Engineer: The target is HesB-like protein, with this sequence: MTLEVMPDAALWFKKEFGFTNGGNIRIYPKIYGGIPTIFPNYYLGIKSQPVTEDGVVVETAVGVSFQILENDTWILNDFDLRLELENNDIKYHFIPHEGVSLDAVSGASAH

The starting minibinder is: MNERVERVFREFLELLRKYGIELPEEILEEIREIIEEFLSRGFSEEYVMELLEDFLEDIIRALR

Computed backbone of the complex, before any changes:
């Protein structure tokens, strides 16, 4: 159950959000808009907000952190999430855990 | 479950009215289904309201 942000992706986000002295990017679930997931009932949103001590926090070499709050960590129940820069665009890779079914109805869970 | 769905949906409708926003009936029905889906999976009414508030915030931002 991990969040991984590749260095080139982290740099892209640093420039996109204009961070000069650190910064924190929250990844969170949305019901409309945002980045499509492999599940039909939610998307991912990206926004800047101060880092907190809960959930998953990934520090990067460019001084920007990425956070999934504790109440949102269910996003990683069945998949790892890796962000990387590919062809000048951010790619969101959902890497299924062994044995996970891609049944659309079973996507979101509060566990 | 139907009572919980209707309670959350009614709260969302009150927020729409507060901000003077009207949504097509098709979208409102989709929102009701989303509320039911998330509640049936064990999410709290408060958490689902946070998801709906985020959606509403996006709508308001788009109108400006």
């Amino acid at each position: 159950m991990t969040l991984e942000v590749m260095p080139d992706a982290a740099l892209w986000f640093k420039k996109e959000f204009g961070f000069t002295n650190g910064g924190n990017i929250r990844i969170y679930p949305k019901i409309y808009g945002g980045i499509p997931t492999i599940f039909p009932n939610y998307y991912l949103g990206i926004k800047s907000q101060p880092v907190t001590e809960d959930g998953v926090v990934v520090e990067t070499a460019v001084g920007v952190s990425f956070q999934i709050l504790e109440n949102d960590t269910w996003i990683l129940n069945d998949f790892d999430l890796r962000l990387e820069l590919e062809n000048n665009d951010i790619k969101y890779h959902f890497i299924p855990h062994e044995g996970v079914s891609l049944d659309a109805v079973s996507g979101a869970s509060a566990h | 479950m139907n009572e919980r769905v209707e309670r959350v949906f009614r709260e969302f409708l009150e927020l729409l009215r507060k901000y003077g926003i009207e949504l097509p009936e098709e979208i409102l029905e989709e929102i009701r289904e989303i509320i039911e889906e998330f509640l049936s999976r064990g999410f709290s009414e408060e958490y689902v309201m946070e998801l709906l508030e985020d959606f509403l915030e996006d709508i308001i931002r788009a109108l400006r």

Analyst: Every structure and binding outcome here is predicted, not measured.

Engineer: The first trial makes the binder mutations E30N, L52F and F55Y. Is that predicted to improve on the starting design?

Analyst: No, it is a step backward. Originally, binder E30 hydrogen-bonds to target Y32, binder F55 rests against target I31 and Y32, and binder L52 grazes target I31. The variant cannot be placed reliably on the target, so there are no new contacts to show which mutation is responsible. The starting design remains the current lead.

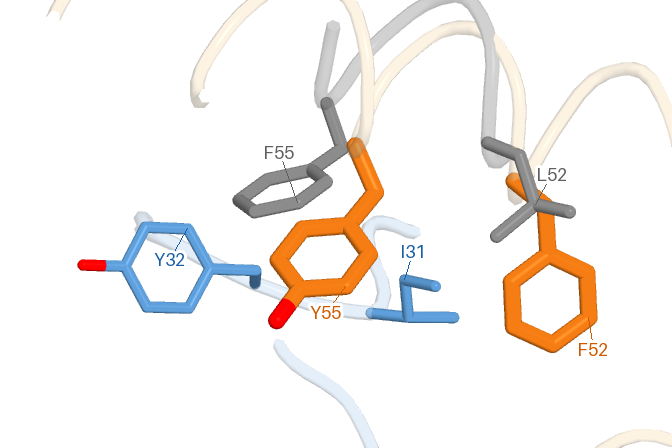
Binder mutations F55Y and L52F beside target I31 and Y32, with old side chains gray, new ones orange and target residues blue. Each close-up shows one of several predicted models, with close polar atoms joined by dashes; the text goes by what most predictions agree on, which may be fewer bonds.

Engineer: Do E37D and F38L, in the binder's second helix, damage the interface?

Analyst: No, predicted binding holds about level. Both old side chains only skim the target. In a shifted pose, binder D37 hydrogen-bonds to target Y42, and binder L38 packs against target Y42 and W74. Meanwhile, binder R41 and F43 lose target A108, which may cancel the gains. The current lead is unchanged.

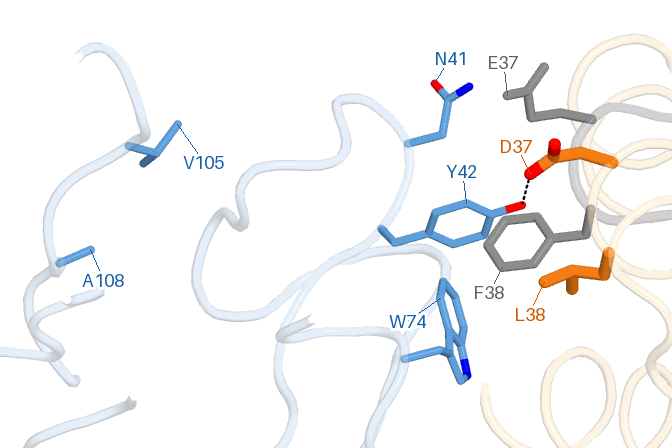
Binder mutations F38L and E37D with target N41, Y42, W74 and A108.

Engineer: Is complex formation favoured or disfavoured by E30L with D54W?

Analyst: Strongly disfavoured in the prediction, so neither is kept. Binder D54, in the third helix, forms a salt bridge with target K30 and a hydrogen bond with target Y28. Tryptophan replaces that charge with bulk, while leucine cannot make binder E30's hydrogen bond to target Y32. Either could matter, but no dependable pose emerges.

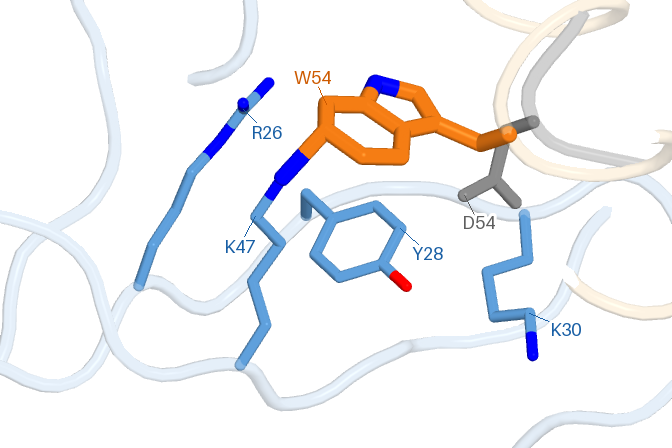
Binder mutation D54W with target R26, Y28, K30 and K47.

Engineer: Is F38S with R41L expected to beat the current lead?

Analyst: No, it is roughly equal and is not carried forward. Binder S38 gains a hydrogen bond to target Y42. Binder L41 lies against target Y42 and G107, replacing arginine's hydrogen bonds to the target backbone at S106 and A108. Binder E30 also loses its bond to target Y32. The exchange appears to be an even one.

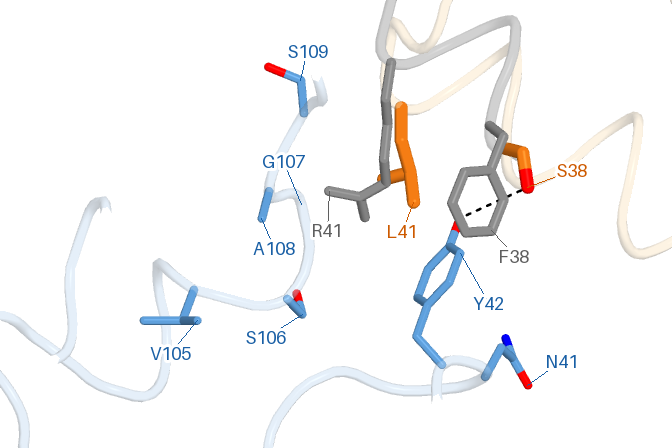
Binder mutations R41L and F38S with target Y42, S106, G107 and A108.

Engineer: Does combining M1S, E37D and F55Y harm the interface?

Analyst: No, it is predicted to benefit binding, and this becomes the current lead. Binder D37 hydrogen-bonds to target N41, which the longer glutamate only brushes. Binder Y55 keeps phenylalanine's packing against target I31 and Y32, and binder position 1 has no lasting contact either way. The new bond may explain the gain, despite binder E30 losing its bond to target Y32, but no mutation is isolated.

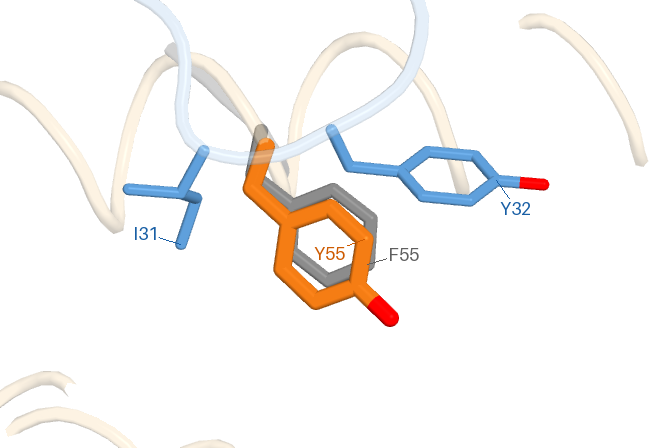
Binder mutation F55Y with target I31 and Y32.

Engineer: Do I21V, F43H and L51F favour or disfavour the complex?

Analyst: They are predicted to disfavour it heavily and are dropped. Binder F43, in the loop between the second and third helices, contacts target W74 and A108 through A110. The more polar histidine keeps only W74, and binder R41 loses its bonds to the target backbone at S106 and A108. Those losses may outweigh binder F51 adding target W74 to its contacts. Binder position 21 stays out of steady contact.

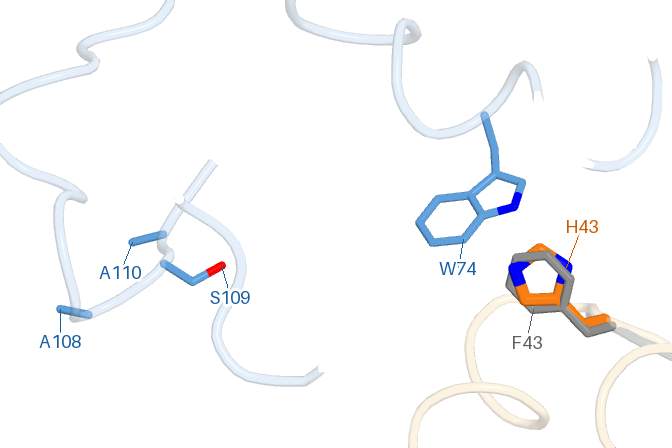
Binder mutation F43H with target W74, A108, S109 and A110.

Engineer: Is R41K with F43Q a predicted improvement?

Analyst: No, it falls behind the current lead, which stays. Binder K41 touches target A110 but lacks arginine's hydrogen bonds to the target backbone. Binder Q43 hardly reaches target W74, where phenylalanine packs, and binder D54 loses its hydrogen bond to target Y28. A polar side chain may cover the tryptophan ring poorly, though the lysine could share the blame.

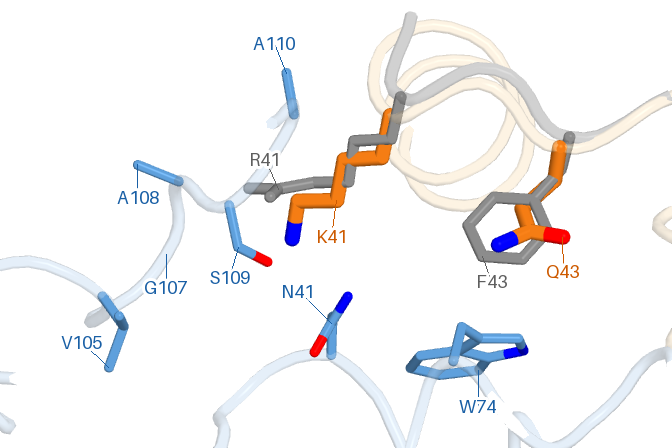
Binder mutations R41K and F43Q with target W74 and G107 through A110.

Engineer: Does the interface suffer with F38L and F43L?

Analyst: No, predicted binding benefits greatly, making this the current lead. Binder L38 packs against target Y42 and W74, which phenylalanine only grazes. Binder L43 keeps target W74 and lets go of A108 through A110. Binder D37 switches its hydrogen bond from target N41 to Y42, and binder I34 now contacts both, while binder R41 loses its bonds to target S106 and A108. The leucines may fit the two aromatic rings better as a pair, since F38L brings no gain in its earlier trial with E37D.

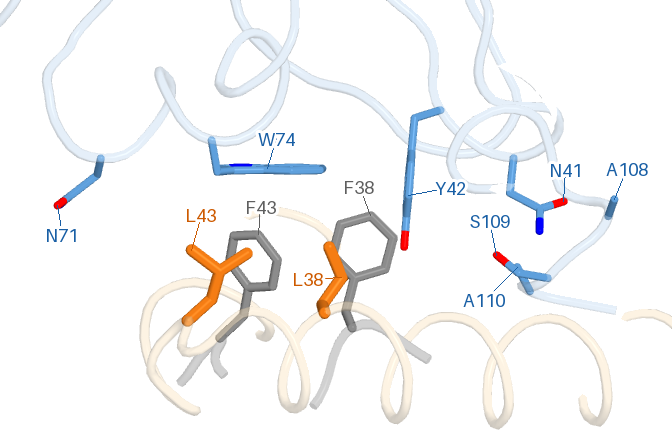
Binder mutations F43L and F38L with target Y42, W74 and A108 through A110.

Engineer: Is complex formation helped or hindered by D37S with L38A?

Analyst: Hindered, according to the prediction, so both are set aside. Binder S37 loses aspartate's hydrogen bond to target Y42. Binder A38 scarcely meets that ring and no longer packs against target W74, and binder I34 also comes off target Y42. The shorter side chains probably leave this aromatic patch poorly covered.

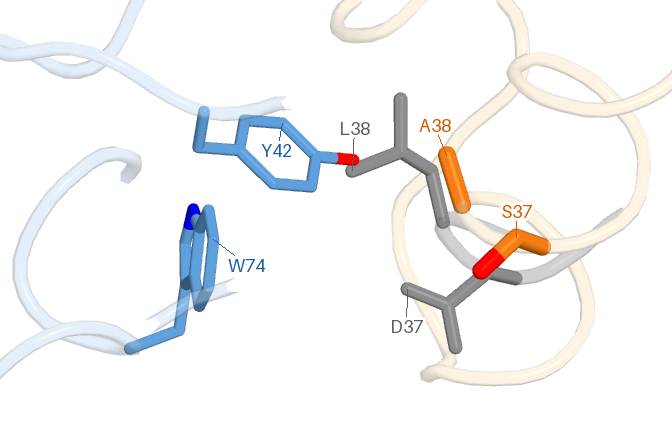
Binder mutations L38A and D37S with target Y42 and W74.

Engineer: Should L43F with L51E outperform the current lead?

Analyst: No, it is a large predicted step backward and is discarded. Binder L43 sits against target W74, and binder L51 lightly touches target P29, I31 and W74. Burying a charge among those nonpolar groups would plausibly be costly. However, the variant has no trustworthy pose, and restoring phenylalanine may contribute too.

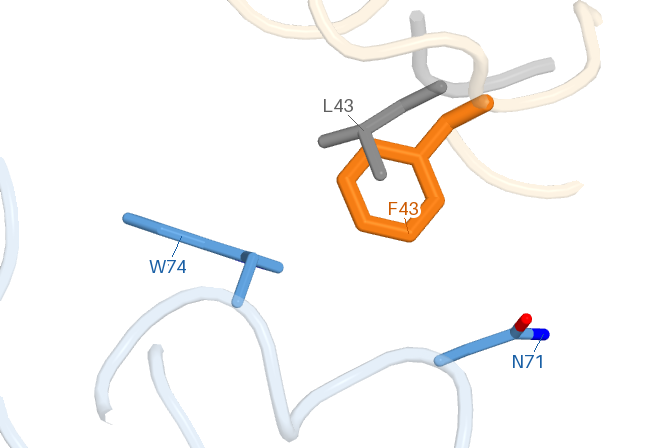
Binder mutation L43F with target N71 and W74.

Engineer: Do E30D and D37Q weaken the interface?

Analyst: Yes, predicted binding suffers badly, and the current lead stands. Binder D30 hydrogen-bonds to target Y32, as E30 does in the current lead. Binder Q37, however, gives up the bond to target Y42 for a faint touch on N41, and binder I34 loses target Y42 as well. That suggests the short, charged aspartate matters at binder position 37, without proving it.

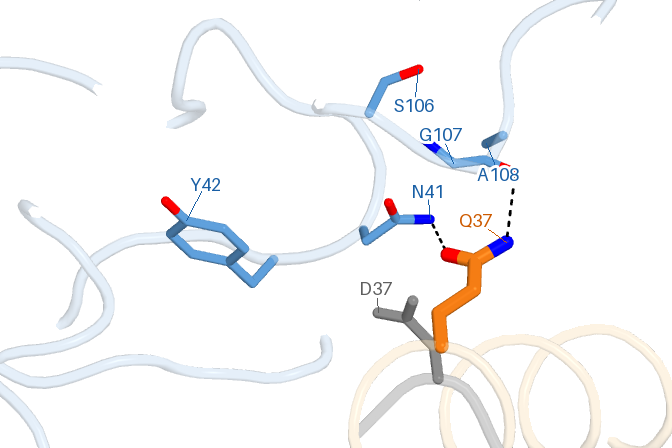
Binder mutation D37Q with target N41, Y42 and S106 through A108.

Engineer: Is the complex favoured or disfavoured by E30V, D37F and L38N?

Analyst: Sharply disfavoured in the model, so none is retained. The pose moves, and binder V30 meets target N41 instead of bonding to Y32. The other two positions swap roles: binder F37 packs against target Y42 and W74, while binder N38 hydrogen-bonds to target Y42. Binder Y47 loses its packing against target W74. Similar contacts made from different positions may therefore be a poor substitute.

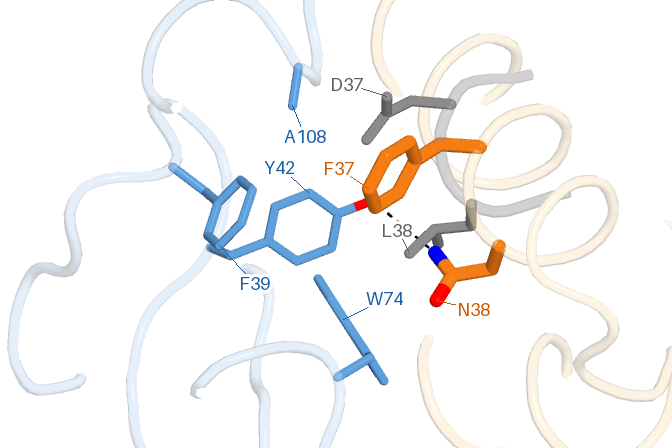
Binder mutations D37F and L38N with target F39, Y42 and W74.

Engineer: Is I34N with Y47S predicted to do better than the current lead?

Analyst: No, it does worse and is not adopted. Binder Y47, in the third helix, lies against target N71 and W74 and hydrogen-bonds to target D72, W74 and the N71 backbone. Serine manages only a bond to target N71. Binder I34 packs against target Y32, N41 and Y42, whereas asparagine just brushes the last two. Lost packing at either site could explain the decline.

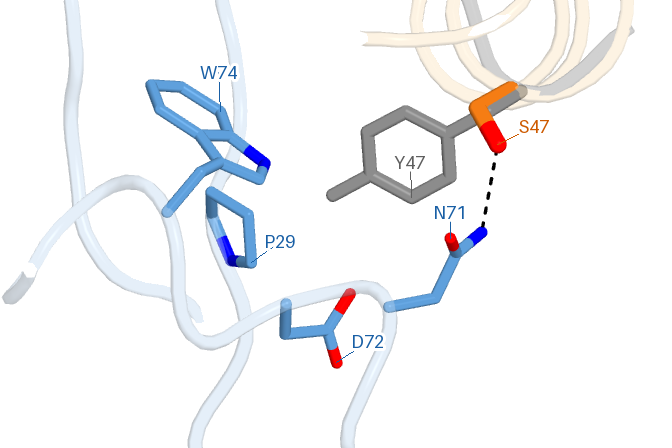
Binder mutation Y47S with target P29, N71, D72 and W74.

Engineer: Is the interface damaged by D37M with Y47R?

Analyst: Yes, binding is expected to suffer severely, so the current lead is kept. Methionine cannot reproduce binder D37's hydrogen bond to target Y42, and arginine lacks the ring that binder Y47 sets against target N71 and W74. This is chemical inference only, because the prediction settles on no reliable arrangement.

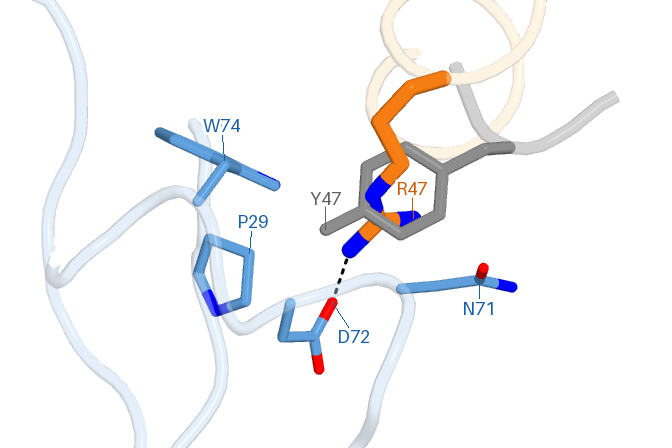
Binder mutation Y47R with target P29, N71, D72 and W74.

Engineer: Do the binder mutations I31V and L43F work for or against complex formation?

Analyst: Against it, as modelled, and neither is kept. Binder position 31 loses its slight touch on target Y32. Binder F43 still contacts target W74, but binder R41 and Y47 stop packing against it, although binder D54 gains contact with target Y28. The larger ring may crowd its neighbours away from the tryptophan, but the valine's effect cannot be separated out.

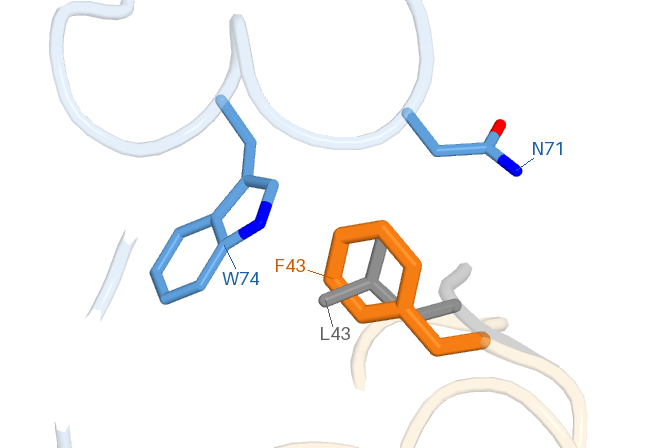
Binder mutation L43F with target N71 and W74.

Engineer: Is a binder carrying L15S and I31K predicted to be an improvement?

Analyst: Yes, and it becomes the current lead. Binder position 15, in the first helix, has no steady target contact before or after. Binder K31 grazes target I31, where the old isoleucine grazes target Y32, and binder I34 loses its packing against target Y42. These contacts do not explain the gain.

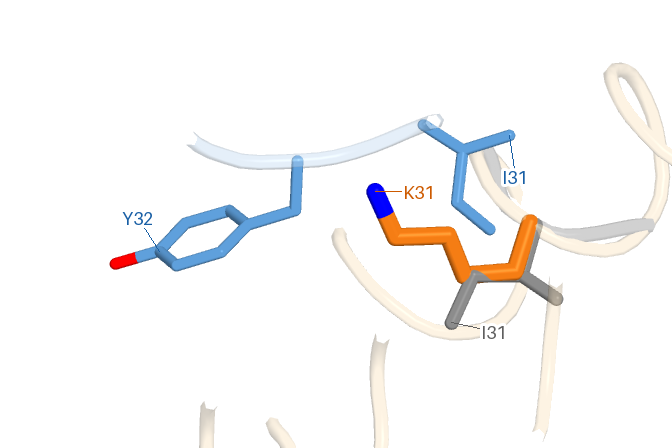
Binder mutation I31K with target I31 and Y32.

Engineer: Do K31W and E33H hurt the interface?

Analyst: Yes, predicted binding drops steeply, and both are rejected. Binder W31 packs against target I31, which lysine only skims, and binder position 33 makes no lasting contact in either form. The contacts offer no clear cause, though both mutations remove a charge from the second helix.

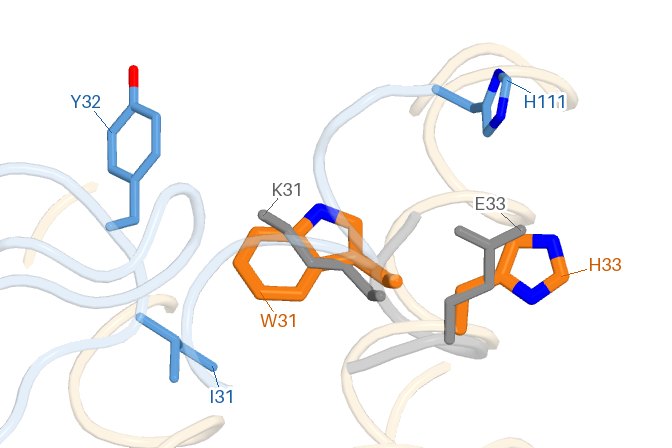
Binder mutations K31W and E33H with target I31, Y32 and H111.

Engineer: Is complex formation favoured or disfavoured by E30S with R41S?

Analyst: Disfavoured in the prediction, leaving the current lead in place. Binder E30 lightly touches target N41, and binder R41 lies against target W74, but neither serine holds a contact. Binder D37 also loses its hydrogen bond to target Y42. Arginine's long side chain may help cover the tryptophan and steady that nearby bond.

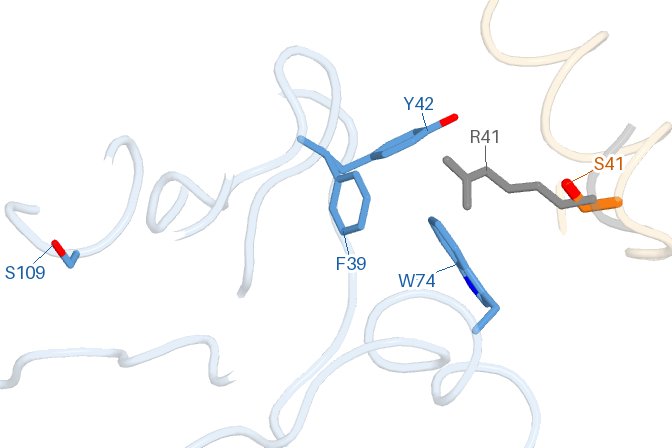
Binder mutation R41S with target F39, Y42, W74 and S109.

Engineer: Which design is best overall?

Analyst: It carries M1S, L15S, I31K, E37D, F38L, F43L and F55Y, has a confidently modelled interface, and is predicted to be far better than the start: SNERVERVFREFLESLRKYGIELPEEILEEKREIIEDLLSRGLSEEYVMELLEDYLEDIIRALR

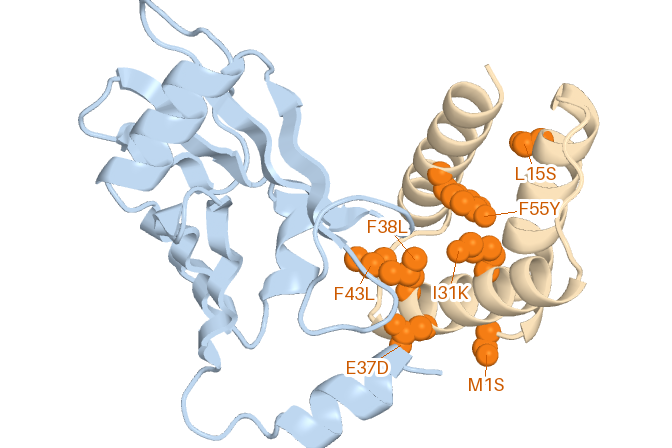
The whole final complex, with the target pale blue, the binder pale orange and side chains that differ from the start as orange spheres.

Engineer: What does this target want from a binder?

Analyst: The predictions favour a close fit around target Y42 and W74. On the binder, that means leucines at 38 and 43 for nonpolar packing, aspartate at 37 to hydrogen-bond with target Y42, and tyrosine at 47 to combine packing and hydrogen bonds around target N71, D72 and W74. Binder I34 and R41 support this patch by resting against target N41 and W74, respectively.

Along the third helix, they favour binder L51, L52 and an aromatic residue at 55 against target I31, with that ring also meeting target Y32. Acidic binder D54 and D58 pair with target K30.

Because the mutations come in groups, these preferences are inferred. The predictions argue against polar residues at binder position 43, a charge at 51, trading the acid at 54 for bulk, and replacing D37 or Y47. Extra bulk deserves caution even when it adds a contact: the variants carrying binder W31, F37 or F51 all gain packing, yet are predicted to bind far worse.